# Mutating a minibinder against bacterial ferredoxin

The target is a bacterial ferredoxin: MQVYKGLNYGGSEWTPKFVASIDPEKCIGCGRCVKVCSQGVLGFGYLDDGEEDRMRASIANKDKCIGCRACGMTCVKKAYSFEPKAV

The starting minibinder is: GPLSPEEEEEAERRYQEGFRHSLERFRFNKEIERELIREIRRVAEDPDSDLKEFKFLLVQLRYNAGLDKETMKKRLGGASVEMINELEELLAQ

Computed backbone of the complex, before any changes:
């Protein structure tokens, strides 16, 4: 499987990593990641375990992700995973 | 709540760092976007260019500059989005 290879600002090759998942057991629903994302990738959802007030961050518009990983940098609970994009 | 006062302070620090980083990456991606659009249009109108060069530039615009497909359709036309979809399907197999 090939993954997307990009050029960083200096023109060298790198492998961007894009948002892949948010661990709902680590996420506390604080929303900081939603505020920091410049591309509108993230939103809120509820956990499927039957508790309606367990609001968590969710990936709403995955295709808008630019691979900056700011959401992971901001998350104090380290709930994010990132993966290269298969192309 | 679920965070101690110390954890709240750390969360605020990480938020500010993440916000600054997000803005820096956004500005960088907009710069690359402009350069790529200019080049894509030049290559599309050059009778000596080939399809491989055109496809390479579209992939760079989509993933290196981070331009979503809806915006690509507006800036370059629907055919460019259809080509990106075809490339993604071929490479995902």
């Amino acid at each position: 499987m090939q993954v997307y290879k990009g050029l960083n600002y200096g023109g060298s090759e790198w492998t961007p990593k894009f948002v892949a998942s948010i661990d709902p057991e680590k996420c506390i629903g604080c929303g900081r990641c939603v505020k920091v994302c410049s591309q509108g990738v993230l939103g809120f959802g509820y956990l499927d375990d039957g508790e309606e007030d367990r609001m968590r961050a969710s990936i709403a518009n995955k295709d808008k992700c630019i691979g900056c990983r700011a959401c992971g940098m901001t998350c104090v609970k380290k709930a994010y995973s990132f993966e290269p994009k298969a192309v | 709540g679920p965070l101690s006062p110390e954890e709240e302070e750390e969360a605020e620090r990480r938020y500010q760092e993440g916000f600054r980083h997000s803005l820096e990456r956004f500005r960088f991606n907009k710069e690359i976007e402009r350069e790529l659009i200019r080049e894509i249009r030049r290559v599309a109108e050059d009778p000596d260019s080939d399809l491989k060069e055109f496809k390479f530039l579209l992939v760079q615009l989509r993933y290196n500059a981070g331009l979503d497909k809806e915006t690509m359709k507006k800036r370059l036309g629907g055919a460019s989005v259809e080509m990106i979809n075809e490339l993604e399907e071929l490479l995902a197999q």

All structures and outcomes here are computed rather than measured, and real binding may differ.

## F19D+L91Y

F19D+L91Y ranks worse than the starting design, which remains the baseline. Binder F19, on helix 1, only grazes target V36, and L91, on helix 4, has no stable contact. The mutant cannot be placed reliably on the target. A carboxylate beside nonpolar V36 may be unfavorable, but either mutation could be responsible.

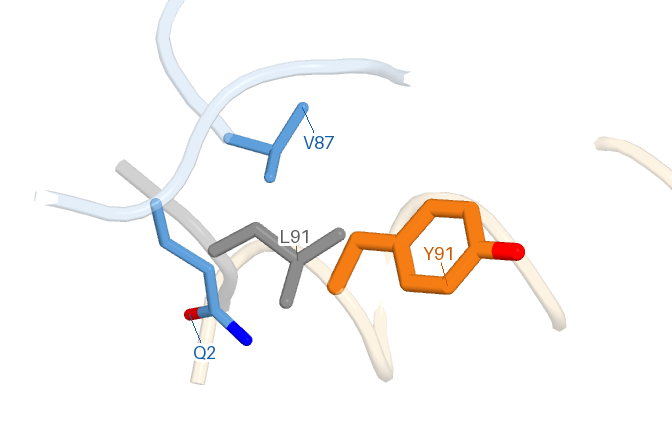
L91Y is shown near target Q2 and V87, with the old side chain gray, the new one orange and target residues blue. Each close-up shows one of several predicted models, with close polar atoms joined by dashes; the text counts only contacts that most of the models share.

## E17F

E17F is predicted to bind worse and is dropped. Binder E17, on helix 1, has no consistent target contact, and the mutant's placement is uncertain, so contacts do not explain the loss.

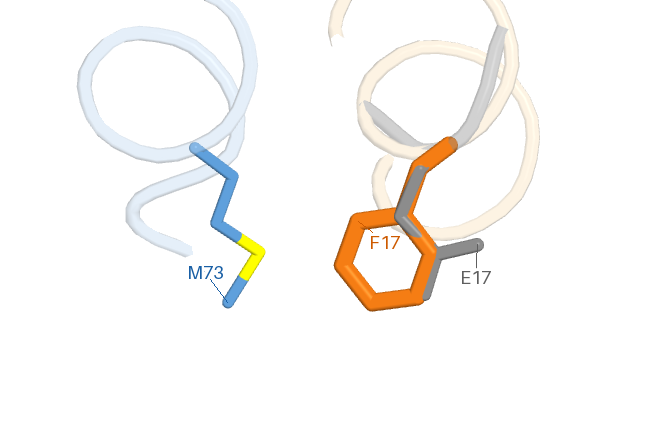
E17F is shown with target M73.

## R25A

R25A ranks about the same as the baseline, so R25 stays. Both arginine and alanine at this helix 1 position rest against target C68, and binder N29 gains contact with target I66. The long, charged side chain seems dispensable in this baseline.

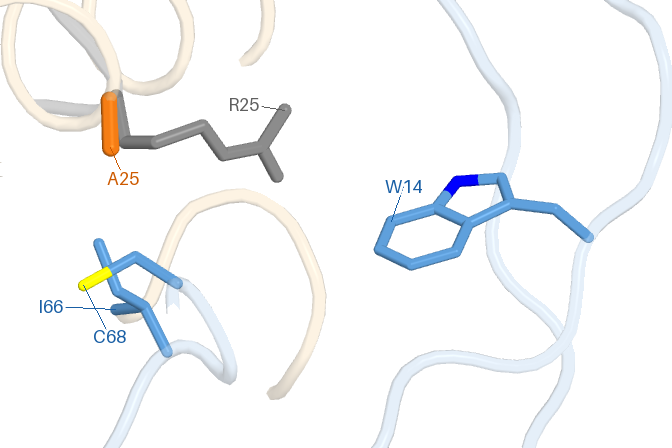
R25A is shown with target W14, I66 and C68.

## P2E+E8S

P2E+E8S ranks worse and is discarded. Binder P2 lies in a loop with no lasting contact, whereas E8, on helix 1, forms a salt bridge with target R32. Serine cannot supply that negative charge, a plausible cost, although the mutant has no reliable pose and P2E may contribute.

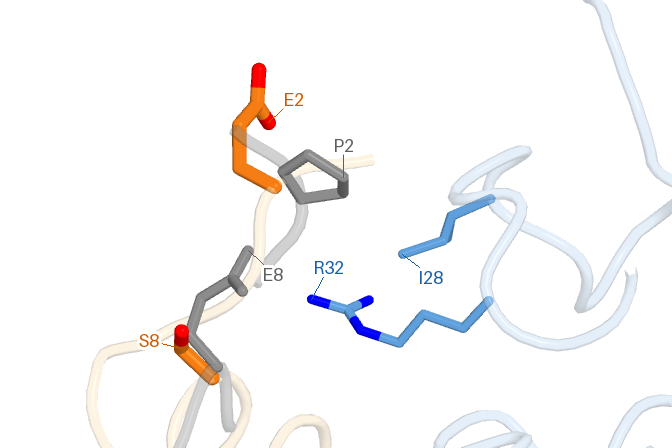
P2E+E8S is shown with target I28 and R32.

## F19W

F19W is predicted to bind worse, so the binder keeps F19. Phenylalanine brushes target V36, while the tryptophan design has no well-defined position on the target. Since the aspartate-containing design also loses, this site may have little tolerance for extra bulk or charge.

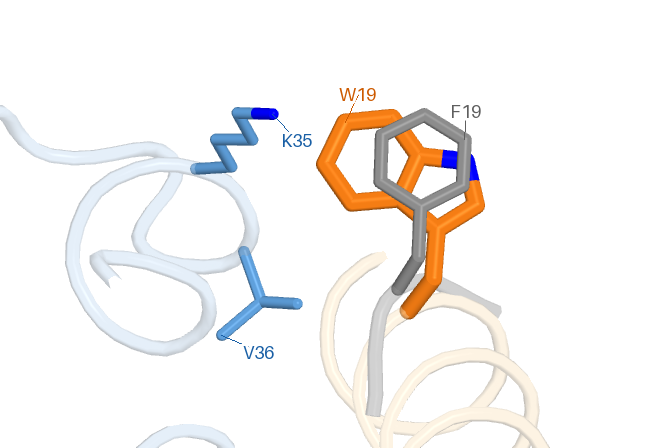
F19W is shown with target K35 and V36.

## F26T

F26T ranks better and becomes the baseline. On helix 1, binder F26 hardly reaches target loop residues S38 and Q39, but threonine hydrogen bonds to both. A small side chain with a hydroxyl probably suits this polar patch better than a nonpolar ring. Binder S22 also gains a hydrogen bond to target S38, and Y63 meets target F18. Meanwhile, binder R14 loses its bond to the target C75 backbone and approaches the target's similarly charged K78.

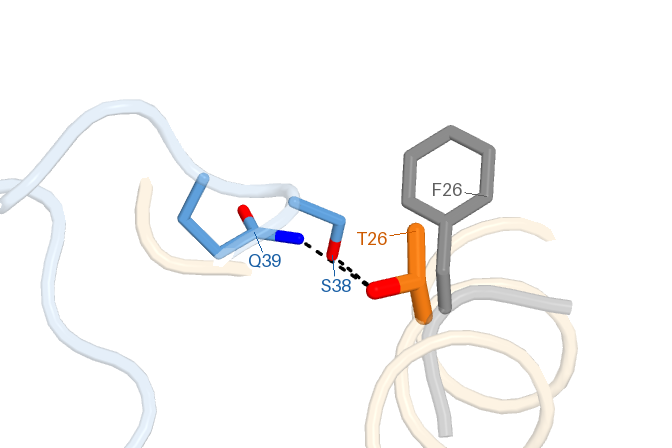
F26T is shown with target S38 and Q39.

## R25Y

R25Y is predicted to bind worse and is not kept. In the new baseline, binder R25 hydrogen bonds to target N8 and lies against W14 and C68. Tyrosine instead touches target I66, G67 and C68, which apparently does not replace arginine's reach toward N8 and W14. The neutral alanine result comes from a baseline without those contacts.

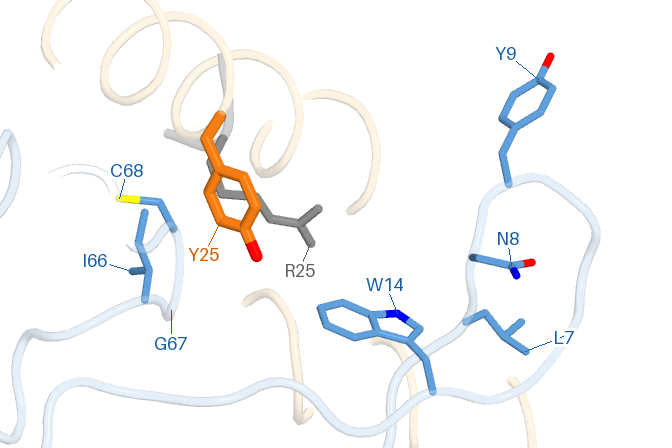
R25Y is shown among target residues including N8, W14, I66, G67 and C68.

## V59N

With V59N, the design ranks worse, and valine stays. Binder V59, on helix 2, sits against the ring of target Y4, whereas asparagine finds no stable partner. A polar amide is likely a poorer match for that aromatic surface.

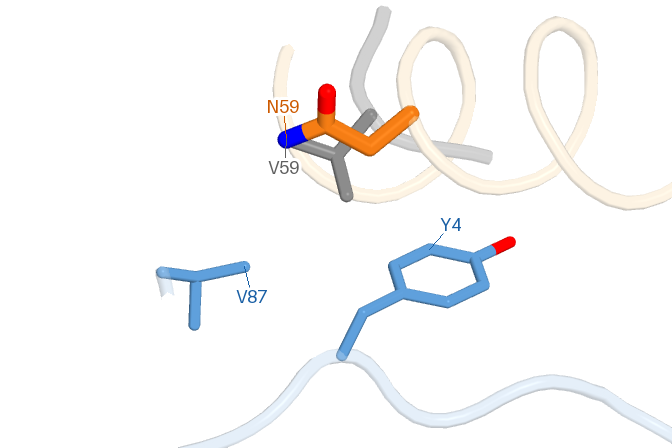
V59N is shown with target Y4 and V87.

## Y63D+Q93W

Y63D+Q93W ranks far worse and is rejected. Binder Y63, on helix 2, nestles against target Y4, F18 and K85, while terminal Q93 has no persistent contact. No dependable pose emerges for the mutant. Replacing an aromatic ring with a short, charged group is the likelier cause, though the mutations are not tested separately.

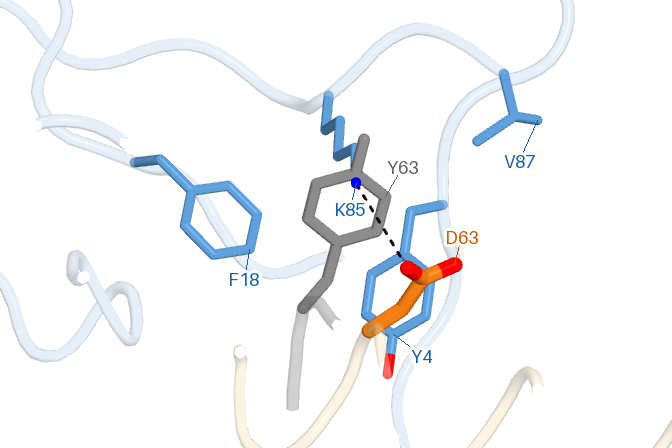
Y63D is shown with target Y4, F18, K85 and V87.

## E7K

E7K is predicted to bind far worse, leaving the baseline unchanged. Binder E7, on helix 1, only skims target V76 and K77, and the mutant cannot be placed with confidence. Reversing the charge near target K77 may introduce repulsion, which does not require close packing.

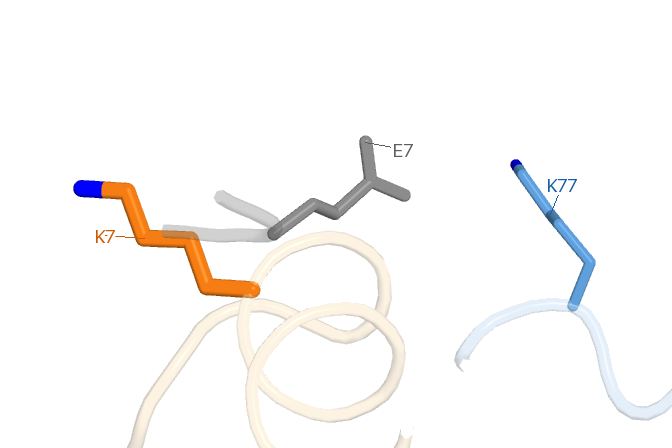
E7K is overlaid on the earlier design's pose beside target K77.

## R25L

R25L ranks far worse and is set aside. Leucine cannot reproduce the hydrogen bond from binder R25 to target N8, and its branched shape may fit poorly against target W14 and C68. Without a trustworthy mutant pose, this remains an inference.

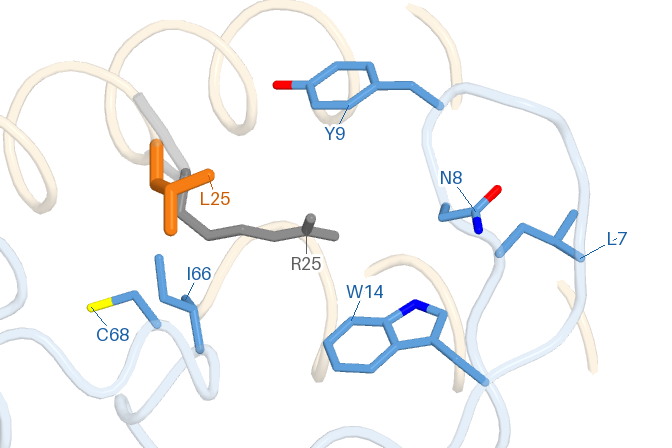
R25L is shown among target residues including N8, W14 and C68.

## R75K

R75K is predicted to bind far better and joins F26T in the baseline. Neither side chain at this helix 3 position makes a sustained target contact. Elsewhere, binder Y15 gains contact with target T74, and V59 loses contact with target Y4. These small shifts do not explain so large a gain.

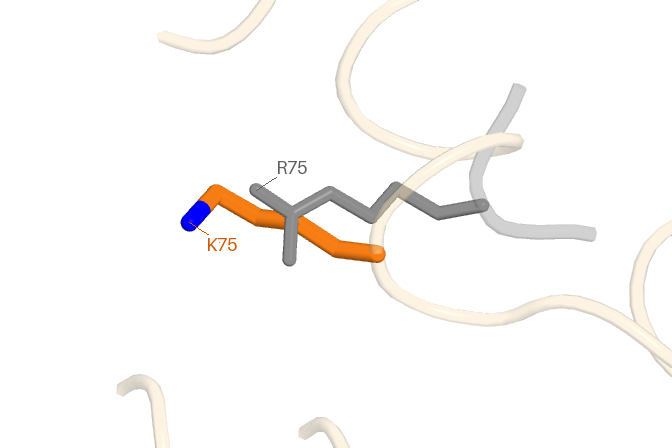
R75K is shown with no target residue close enough to draw.

## H21I+Q60V

H21I+Q60V ranks far worse, and the pair is dropped. On helix 1, isoleucine preserves histidine's packing against target C68, A70 and M73 but loses the hydrogen bond to the C68 backbone. On helix 2, binder Q60 contacts target Y4 and bonds to the K5 backbone, whereas valine only grazes Y4. Either loss could matter.

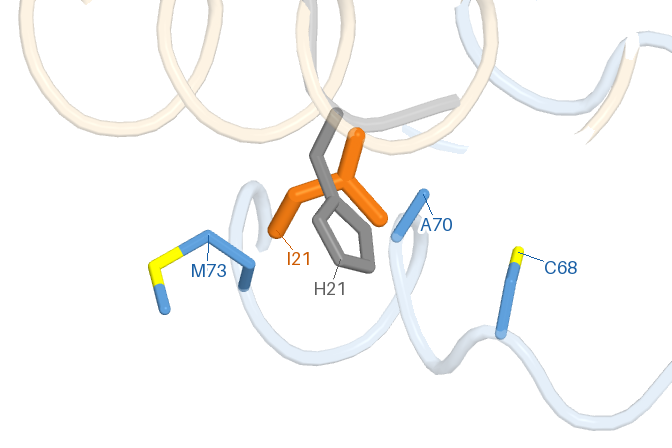
H21I is shown with target C68, A70 and M73.

## H21I+I32R

H21I+I32R ranks better, and both mutations enter the baseline. Binder I21 again covers the largely nonpolar patch of target C68, A70 and M73. Farther along helix 1, the binder's new R32 touches target L7, as isoleucine does. Binder E24 and R25 now engage target Y9, and R14 gains a hydrogen bond to the target G72 backbone, which may account for the gain.

Because the previous design shares H21I, the contrast points to harm from Q60V, benefit from I32R, or both. It does not show that H21I helps alone.

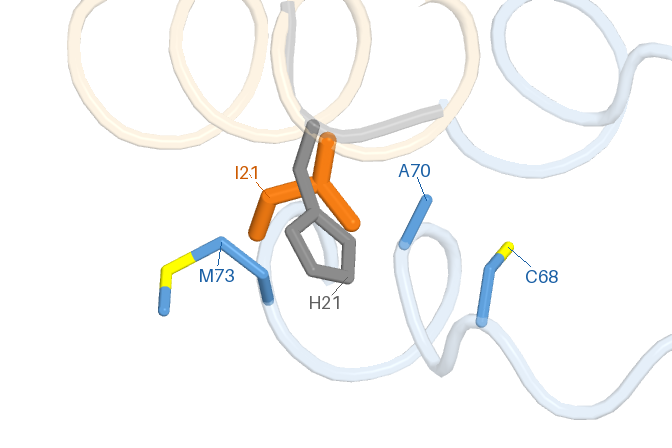
H21I is shown in this design beside target C68, A70 and M73.

## R14K+R32I

R14K+R32I is predicted to bind far worse, so both arginines stay. Binder R14, on helix 1, hydrogen bonds to the backbones of target G72, M73 and C75. Of these bonds, lysine keeps only that to M73, suggesting that charge alone cannot replace arginine's broad array of donors. However, restoring binder I32 also reduces contact with target L7, and E24 and R25 lose interactions with target Y9, so the cause is not isolated.

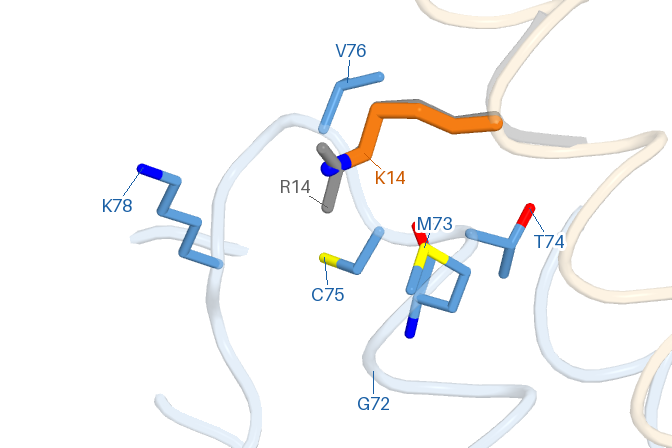
R14K is shown with target G72 through V76 and K78.

## R14N+G18W

R14N+G18W ranks far worse and is discarded. The shorter N14 retains only the hydrogen bond to the target M73 backbone. One helical turn away, tryptophan replaces a glycine with only faint contacts and settles against target C68, A70 and M73, bonding to the C68 backbone. The binder shifts, and its I21 loses contact with target C68. Lost arginine bonds, crowding by tryptophan or both may outweigh the new contacts.

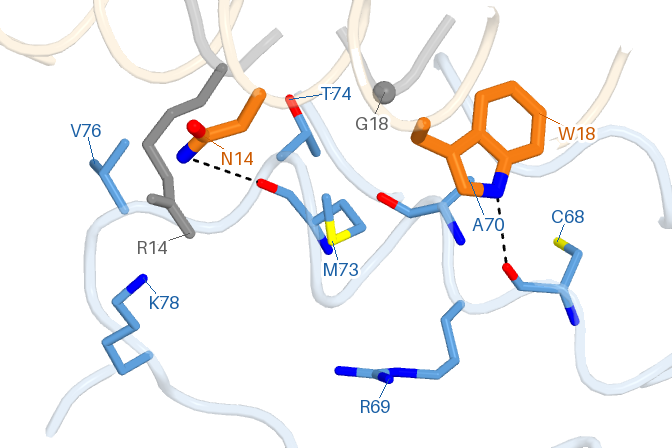
R14N+G18W is shown among target residues including C68, A70, M73, T74 and V76.

## I21N+R32E

For I21N+R32E, predicted binding is far worse, and the baseline holds. Asparagine brings a polar group to where binder I21 meets target C68, A70 and M73, while glutamate reverses the binder's charge beside target L7. Either may be a mismatch, but the mutant's pose is too uncertain to interpret.

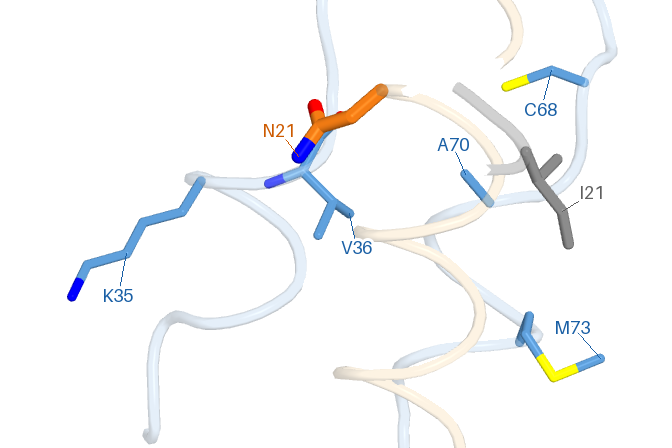
I21N is overlaid on the earlier design's pose near target K35, V36, C68, A70 and M73.

## E24G+R25I

E24G+R25I ranks far worse and is not carried forward. Glycine removes the contact between binder E24 and target Y9. Isoleucine still touches target I66 and C68 but gives up arginine's hydrogen bonds to N8 and Y9 and its contact with W14. Binder F28 also loses target L7 and N8. This part of the interface appears to loosen, and glycine may also destabilize helix 1.

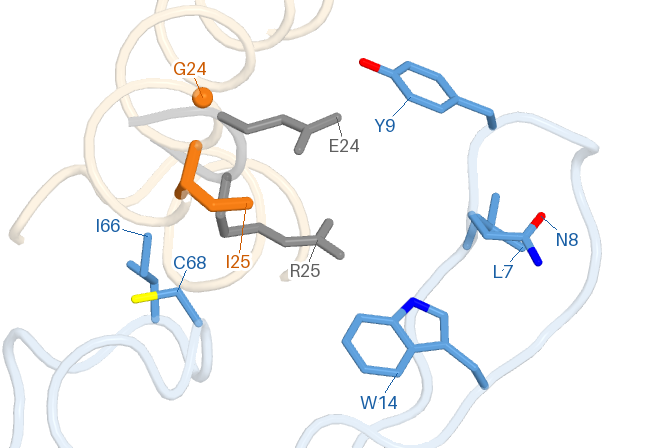
E24G+R25I is shown with target L7, N8, Y9, W14, I66 and C68.

## E8W+E24Y

E8W+E24Y is predicted to bind far worse and is rejected. Binder W8 lies against target R32 but cannot form glutamate's salt bridge. Binder Y24 fails to keep the contact with target Y9, and neighboring R25 loses its hydrogen bonds to target N8 and Y9. Lost polar interactions at either site could explain the decline.

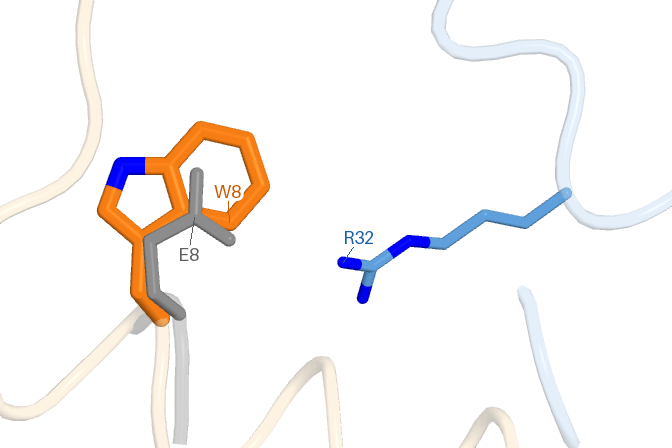
E8W is shown with target R32.

## The final design: H21I+F26T+I32R+R75K

The best design carries H21I+F26T+I32R+R75K. It ranks far better than the start, and its interface is predicted with confidence.

Its sequence is: GPLSPEEEEEAERRYQEGFRISLERTRFNKERERELIREIRRVAEDPDSDLKEFKFLLVQLRYNAGLDKETMKKKLGGASVEMINELEELLAQ

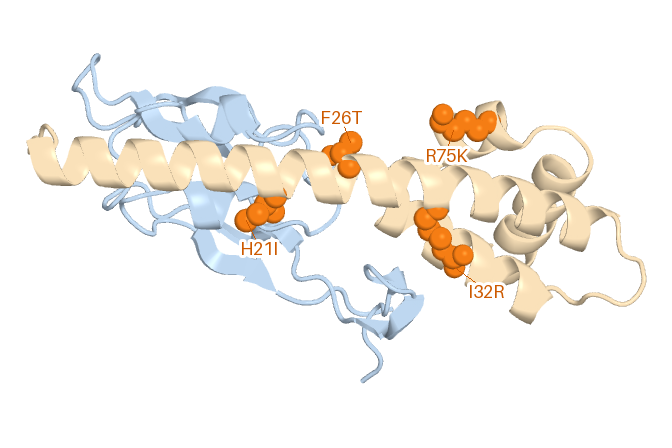
The final complex shows the target in pale blue and the binder in pale orange, with side chains that differ from the start as orange spheres.

## What this target wants from a binder

The predictions favor an interface carried mainly by helix 1, with arginines that reach hydrogen-bond partners. Binder R14 engages the backbone of target G72, M73 and C75, while R25 reaches target N8 and Y9, supported by E24 and F28 against Y9. Position 25 tolerates alanine at the start, but every design replacing it after F26T ranks worse, so its value seems to depend on context.

Small hydroxyl side chains at binder positions 22 and 26 suit the target loop around S38, with F26T giving the clearest evidence. Nonpolar contacts come from binder I21 against target C68, A70 and M73, and from Y15 and F19 against target V36. Arginine at binder position 32, beside target L7, is favored together with I21. Acidic residues are preferred near the target's positive charges: binder E7 near K77 and binder E8 opposite target R32.

On helix 2, the predictions favor nonpolar V59, a Q60 that can bond to the target K5 backbone, and aromatic Y63 against target Y4 and F18. Lysine is strongly favored at binder position 75, for reasons the contacts do not reveal.

The changes to avoid, according to these predictions, are a positive charge at binder position 7, polar groups in place of nonpolar packing, and bulky aromatics added along helix 1, although several of these lessons rest on paired mutations.